# Fitting a minibinder to the loops of a Rieske protein

A tryptophan sits in a loop of our target, with side chains from several binder helices gathered around it. The target is a Rieske (2Fe-2S) protein from an unclassified Chloroflexus, possibly just one domain of it, and our binder is a helical miniprotein of 84 residues.

Here is the target: MRVKIGTSTDFPESTLVSVTGDGINILAVRINGSVYAVHALCPHLNLSLRNGTLEGHVITCPWHGSKFDIRTGKNLDWVQGIGGFKMPGWSRALIALGKEPTPLTTYPVSEENGQVFVELPKRPG

Here is the starting binder: QSLRSIVKRYIRYVREGRSEEEVLKVLDDLIRLLREDGVEISERRKRLARNEMIKFYEKAMKEGEKSEEFLILSLDRVKVILIQ

Computed backbone of the complex, before any changes:
């Protein structure tokens, strides 16, 4: 299902933008001219990535420090600690709550005639 | 206010021996941050998280358990109660 999430000027370079499409929370960002879109919730505990930090194409979850390639969703680092405080490995297992490293969900983006669209899954039922 | 600043303040307050009342203000800030992220927090979970934080506070004051790692894990457990 194709959903308009804004105009080209709504997505400045290297700036995370929170939008909603068909009830789905989305983070979008322009990187080297191309817009990418991901589910705005970290797959660890479904807490928001909206206040995360972006360094190049790497988004860091502000809660537990998991890192993802925002272009592909690939998990680059899993659960590092809490609030930017790195924790020892034994305690990271406790913080992870048995959740395995999981990629961030991505959505295909198209940009046409100054408008930006995402491809979202159809609603069940 | 950021999760980092909340964690820093919790550690500082406990290590400074601030009152239970002052430390529980950190819980209020954590709840506010979670609610800003769209997390619904029932009164029951608030009460459970409060009670757990009081238990950790009493342990820190009576038994001296104030290491940075232990305090961070304590706050994480309080957070887990709020979101689960």

That tryptophan is the target's Trp63. Nearby, the target offers polar Ser48, Arg50 and Asn51, and a hydrophobic stretch running through Ile82, Phe85 and Met87 to Trp90. Nothing here is measured: structures and binding effects alike are computed predictions. Each round edits the best design so far, which I call the parent sequence.

## The glycine loop and the Trp63 loop

We begin in helix 1. For the binder carrying Arg4→Phe, predicted association is strongly disfavored relative to the parent sequence. Arginine hydrogen-bonds to the backbone of target Gly84 and lies against Phe85. Phenylalanine touches target Gly83 and Phe85 but cannot donate that bond, which suggests this stretch of backbone prefers a polar partner. We keep arginine.

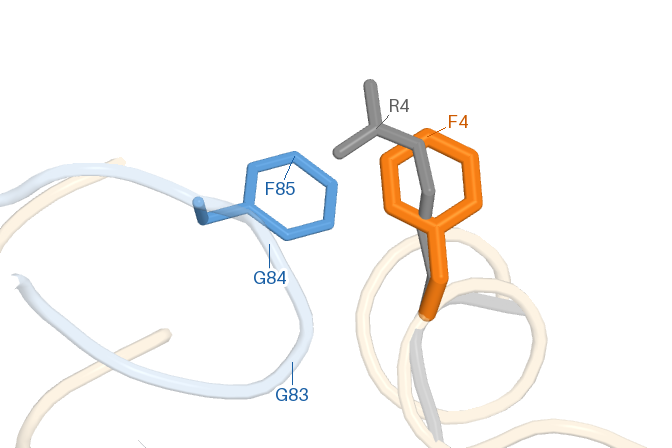
Arg4→Phe beside target Gly83, Gly84 and Phe85, with the old side chain gray, the new one orange and target residues blue. The close-ups each come from a single predicted structure, whose polar contacts are dashed; the text follows the consensus of the predictions, so the two can differ.

In round two's Lys79→Leu variant, predicted recognition of the target is better. On helix 4, lysine contacts target Trp63 and hydrogen-bonds to His64. Leucine keeps only the tryptophan contact, while binder Asp76 takes over bonding to the histidine. Binder Val7 and Leu73 also reach target Ile82 and Leu94, respectively, though binder Asp37 loses its hydrogen bond to Trp63. An uncharged, aliphatic neighbor may suit that ring better. Leu79 goes forward.

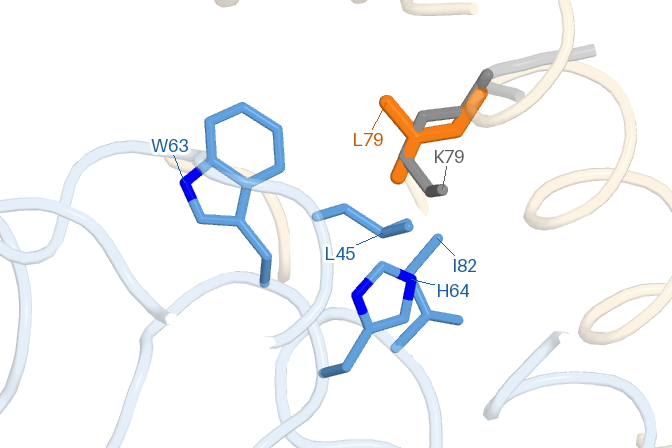
Lys79→Leu with target Leu45, Trp63, His64 and Ile82.

## The surface around Ile82 and Met87

Round three combines Val7→Tyr, Leu33→Met, Ile72→Phe and Asp76→Met. Here's my read: probably a large loss in predicted affinity. In the parent sequence, Val7 and Ile72 meet target Ile82 and Phe85, Leu33 meets target Trp63, and Asp76 bonds to target His64. The variant cannot be placed reliably on the target, so we have no new contacts to explain the loss. We discard it.

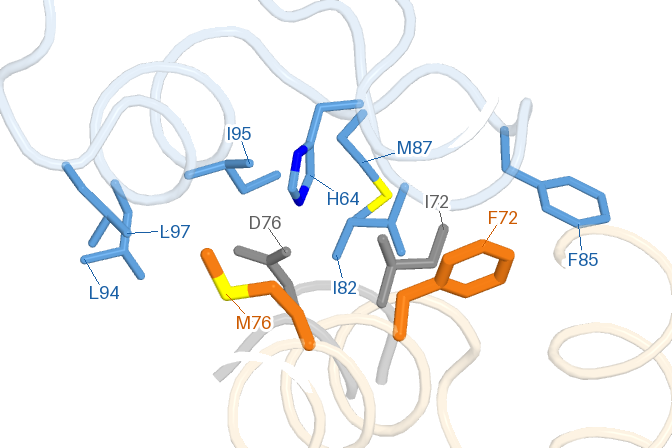
Asp76→Met and Ile72→Phe near target His64, Ile82, Phe85, Met87 and Ile95.

Round four, Lys8→Leu, Ile72→Gln, Leu73→Ala and Asp76→His, modelled against the target: a loss in affinity. Binder Leu8 still meets target Phe85, and His76 still bonds to target His64. But Gln72 lets go of target Phe85, and Ala73 merely grazes target Met87, where leucine also reaches Trp90, Ser91, Leu94 and Ile95. Thinner hydrophobic packing is a plausible cause, though no edit is isolated. The parent sequence stands.

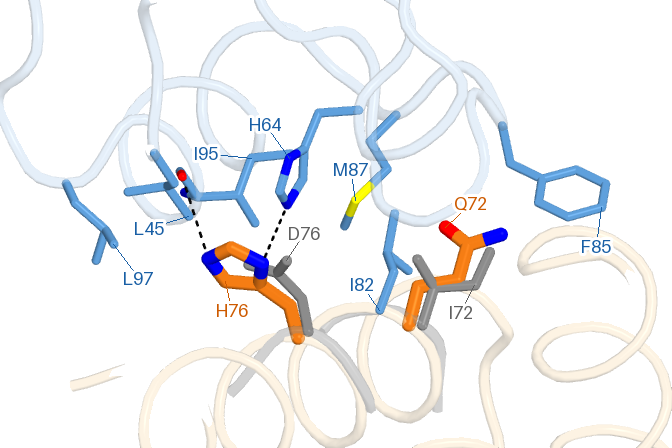
Asp76→His and Ile72→Gln near target His64, Ile82, Phe85, Met87 and Ile95.

## Around Trp63 and Arg50

For the binder carrying Leu34→Asn and Glu36→Lys in round five, predicted association is on par with the parent sequence. Both sit in helix 2. Asparagine still rests against target Trp63, and binder position 36 bonds to target Arg50 through its backbone, which may explain why reversing the side chain's charge is tolerated. Neither edit is kept.

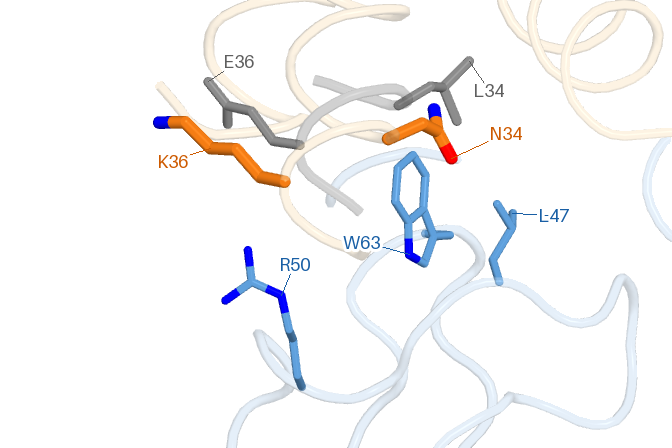
Leu34→Asn and Glu36→Lys with target Leu47, Arg50 and Trp63.

In round six, with Leu33→Asn, Asp37→Glu, Leu75→Met and Leu79→Phe, predicted recognition is poorer. Binder Asn33 nearly loses target Trp63, while Glu37 keeps the salt bridge to target Arg50 and bonds to Asn51. Binder Met75, like leucine, only brushes target Ile82. The phenylalanine spreads beyond Trp63 onto target Leu47, His64 and Ile82, and binder Glu36 loses its backbone bond. We cannot separate these effects, and we keep none of the edits.

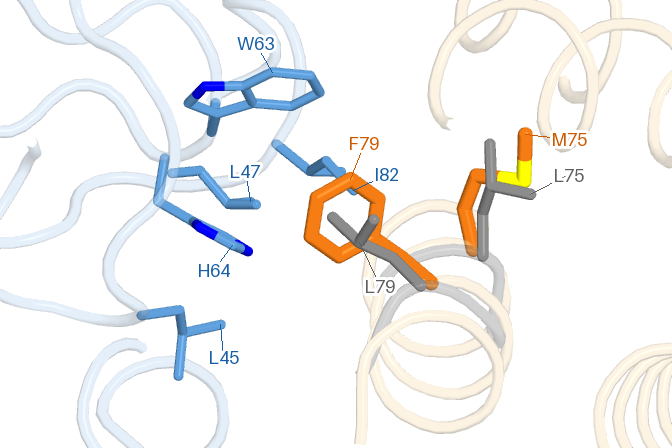
Leu79→Phe and Leu75→Met with target Leu45, Leu47, Trp63, His64 and Ile82.

## The helical patch at Trp90

Round seven brings Arg4→His, Ile11→Leu, Leu33→Met and Leu73→Ala. My read of the prediction: probably no real difference. Alanine gives up leucine's contacts with the target's Trp90 patch, and methionine stays on target Trp63. Meanwhile, binder His4 bonds to the backbone of target Gly83, and Leu11 newly reaches target Phe85. Gains along helix 1 might offset the lost packing. The parent sequence is unchanged.

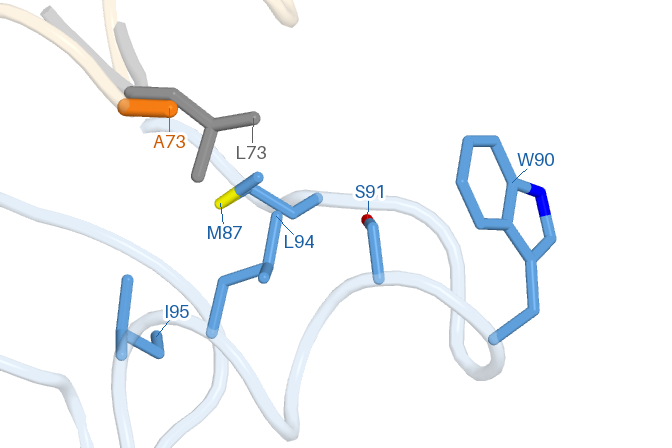
Leu73→Ala facing target Met87, Trp90, Ser91, Leu94 and Ile95.

## The polar edge at Asn51

Round eight, Asp37→Asn with Ile83→Val, gives a computed gain in affinity. Aspartate touches target Ser48 and forms a salt bridge with Arg50; asparagine instead hydrogen-bonds to target Asn51 and leans on Trp63. On helix 4, the shorter valine keeps target Leu47 and releases Leu45. The salt bridge thus appears dispensable, though I cannot credit either edit alone. Both go forward.

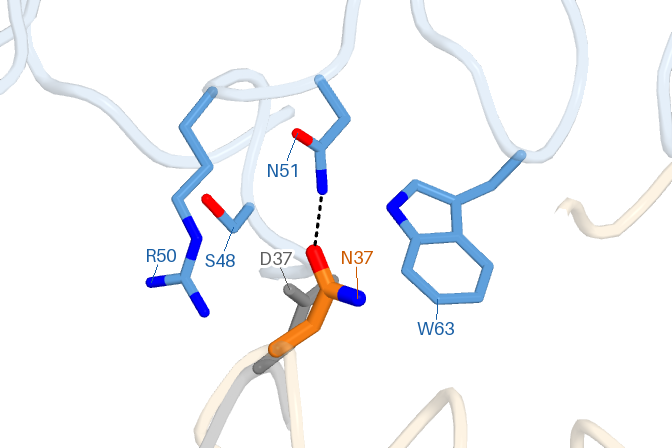
Asp37→Asn among target Ser48, Arg50, Asn51 and Trp63.

## The loop from Ile82 to Phe85

For round nine's binder, carrying Val7→Tyr, Lys46→Arg, Glu52→Ala and Ile72→Leu, predicted association is favored over the parent sequence. Tyrosine trades valine's contact with target Phe85 for Ile82 and Gly83, where the lack of a side chain may leave room for a flat ring. Binder Leu72 preserves isoleucine's contacts with target Ile82, Phe85 and Met87. Positions 46 and 52, in helix 3, make no lasting target contact before or after. The source of the gain is unresolved, and all four edits are kept.

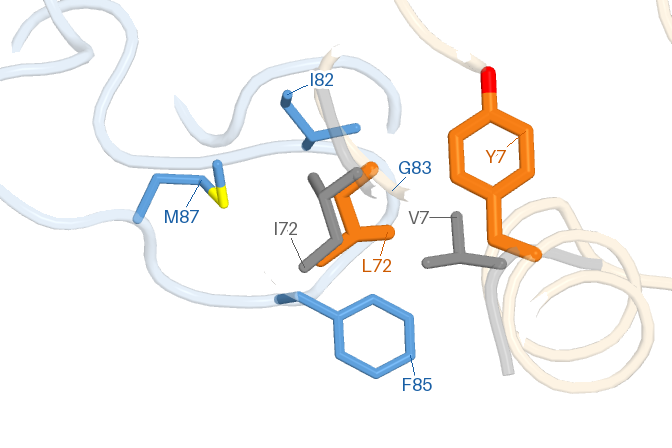
Ile72→Leu and Val7→Tyr with target Ile82, Gly83, Phe85 and Met87.

In round ten's Tyr7→Asn and Gln84→Met variant, predicted recognition is intact. Asparagine leaves target Ile82 and Gly83 for Phe85. At the binder's C terminus, methionine settles against target Leu45, which glutamine only skims. Either tyrosine is not essential or methionine compensates for it. We adopt neither edit.

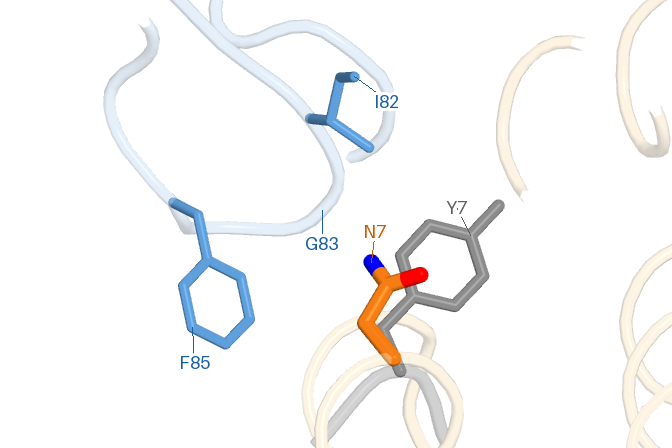
Tyr7→Asn beside target Ile82, Gly83 and Phe85.

## The polar and hydrophobic flanks

Round eleven pairs Asn37→Tyr with Leu72→His. My read: probably a steep drop in predicted affinity. Tyrosine extends beyond target Trp63 to Ser48, Arg50 and Asn51, hydrogen-bonding to the last. Histidine keeps leucine's partners but brings a polar ring to a greasy surface. Binder Tyr7, Lys8 and Leu33 lose contact with target Gly83, Phe85 and Trp63, respectively. Crowding, misplaced polarity or both could be responsible, and the pair is dropped.

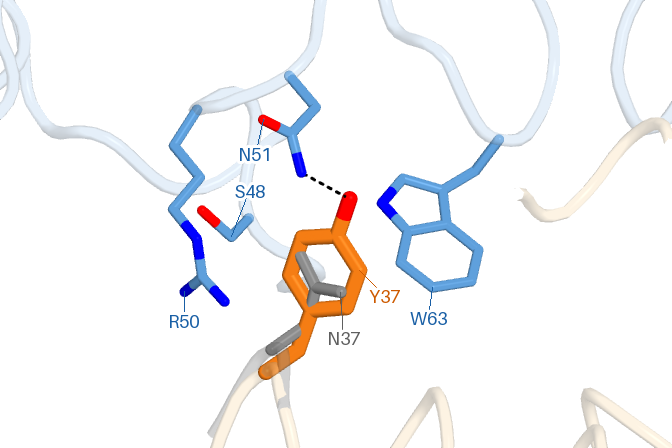
Asn37→Tyr among target Ser48, Arg50, Asn51 and Trp63.

Round twelve, Glu68→Ile, Glu69→Asp, Leu72→Ala and Leu73→Arg, modelled against the target: a large loss in affinity. Binder Asp69 gains a hydrogen bond to target Ser91 but leaves Pro88. The other new side chains make only glancing contact where their predecessors cover target Ile82, Phe85, Met87, Trp90 and Leu94. I infer that helix 4 needs its nonpolar face, which a methyl group and a charged arginine replace poorly. Nothing carries over.

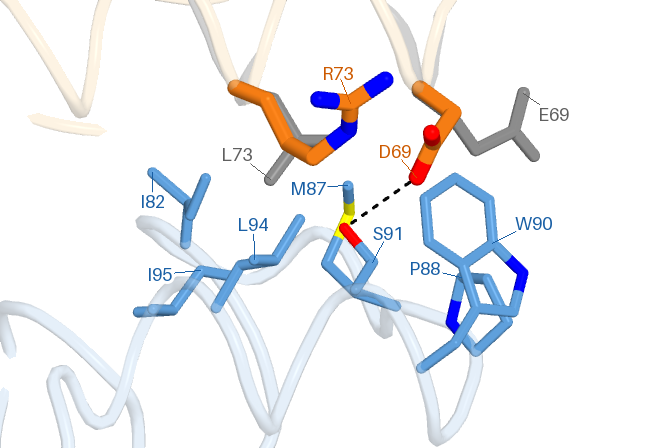
Leu73→Arg and Glu69→Asp near target Met87, Pro88, Trp90, Ser91 and Leu94.

## The neighbors of Trp63

For the binder carrying Leu79→Tyr in round thirteen, predicted association is strongly disfavored. Leucine touches just target Trp63, whereas tyrosine also reaches Leu45, Leu47 and His64. Broader contact need not mean a better fit. The ring may be too bulky here, although the contacts alone do not explain the penalty. Leucine stays.

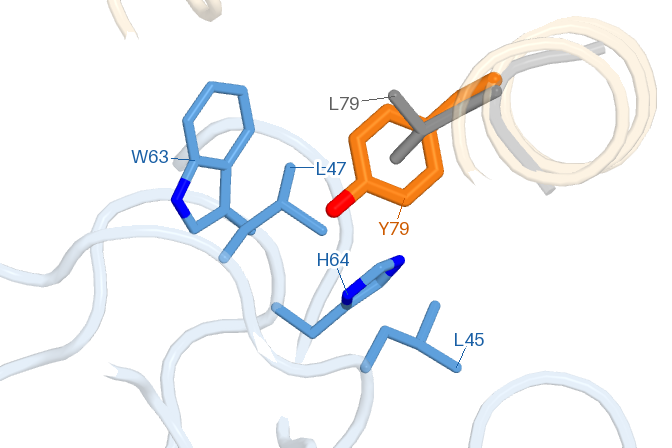
Leu79→Tyr with target Leu45, Leu47, Trp63 and His64.

In round fourteen's Asn37→Glu variant, predicted recognition is about the same. Glutamate keeps the contact with target Trp63 and adds a salt bridge to Arg50 and a hydrogen bond to Asn51. Stripping water from charged groups may cost about as much as these bonds return. We retain asparagine.

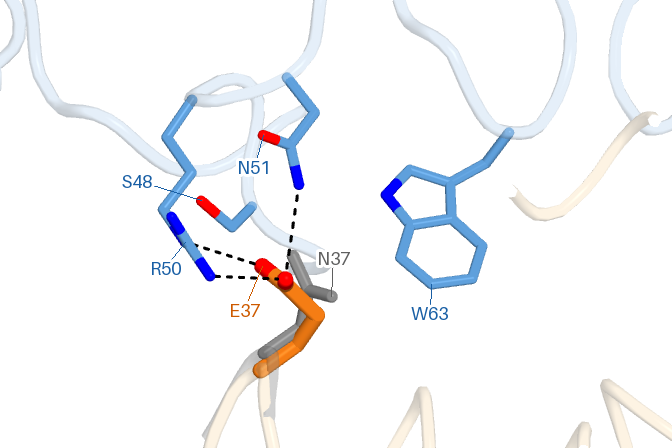
Asn37→Glu among target Ser48, Arg50, Asn51 and Trp63.

Round fifteen joins Tyr7→Asp and Leu79→Trp. I read the prediction as a probable large loss in affinity. Aspartate replaces tyrosine's packing with a hydrogen bond to the backbone of target Gly83. The new tryptophan spans target Leu47, Trp63 and His64, while binder Leu73 loses target Ile82. Either edit could contribute, but every aromatic tried at binder position 79 comes with a setback. Both are discarded.

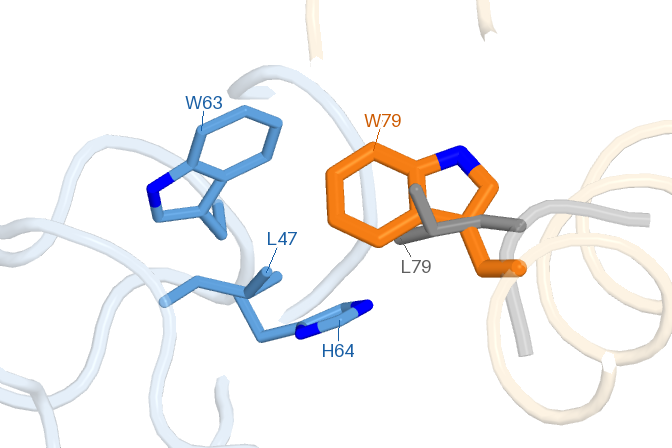
Leu79→Trp with target Leu47, Trp63 and His64.

## The surface from Met87 to Leu94

Round sixteen, Leu73→Ala alone, gives a computed loss in affinity. Leucine lies against target Ile82, Met87, Trp90 and Leu94; alanine scarcely reaches Ile82, and binder Glu69 loses target Trp90 too. Leucine's nonpolar reach seems to matter, so its removal in round seven may be masked by the accompanying edits or the different parent sequence. We keep Leu73.

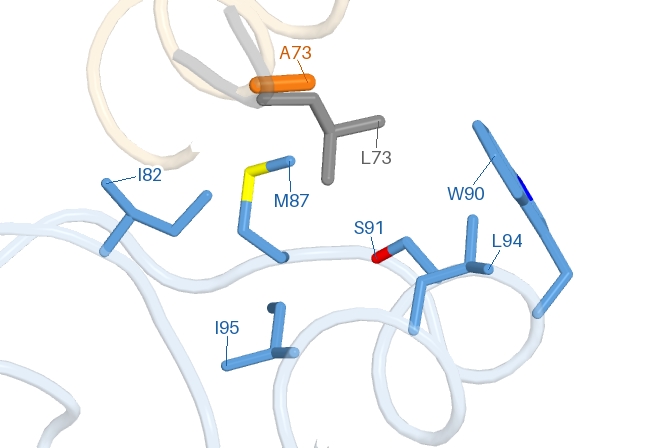
Leu73→Ala facing target Ile82, Met87, Trp90 and Leu94.

## The whole interface

The best design comes from round nine and carries Val7→Tyr, Asp37→Asn, Lys46→Arg, Glu52→Ala, Ile72→Leu, Lys79→Leu and Ile83→Val. It is predicted to bind far better than the starting binder, with a confidently modelled interface.

Here is its sequence: QSLRSIYKRYIRYVREGRSEEEVLKVLDDLIRLLRENGVEISERRRRLARNAMIKFYEKAMKEGEKSEEFLLLSLDRVLVILVQ

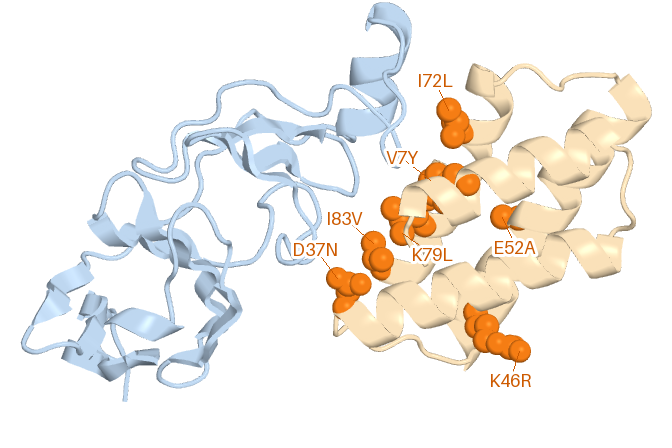
The final complex, with the target pale blue, the binder pale orange and side chains that differ from the start as orange spheres.

So what does this target want? The predictions favor an aliphatic face on binder helix 4: Leu79 against target Trp63, Leu72 against target Ile82, Phe85 and Met87, and Leu73 reaching target Trp90 and Leu94. Binder Asp76 adds a hydrogen bond to target His64. The evidence is firmest at positions 73 and 79, where edits stand alone.

On helix 1, they favor a hydrogen-bond donor such as Arg4 beside the target's glycines, while the case for Tyr7 is less certain. On helix 2, Leu33 and Leu34 flank target Trp63, and position 37 accepts asparagine or glutamate, with no evident reward for a salt bridge.

The predictions argue against aromatics at binder position 79, phenylalanine at 4 and alanine at 73. More tentatively, from combined edits, they also discourage tyrosine at 37, small or polar residues at 72, and a charge at 73.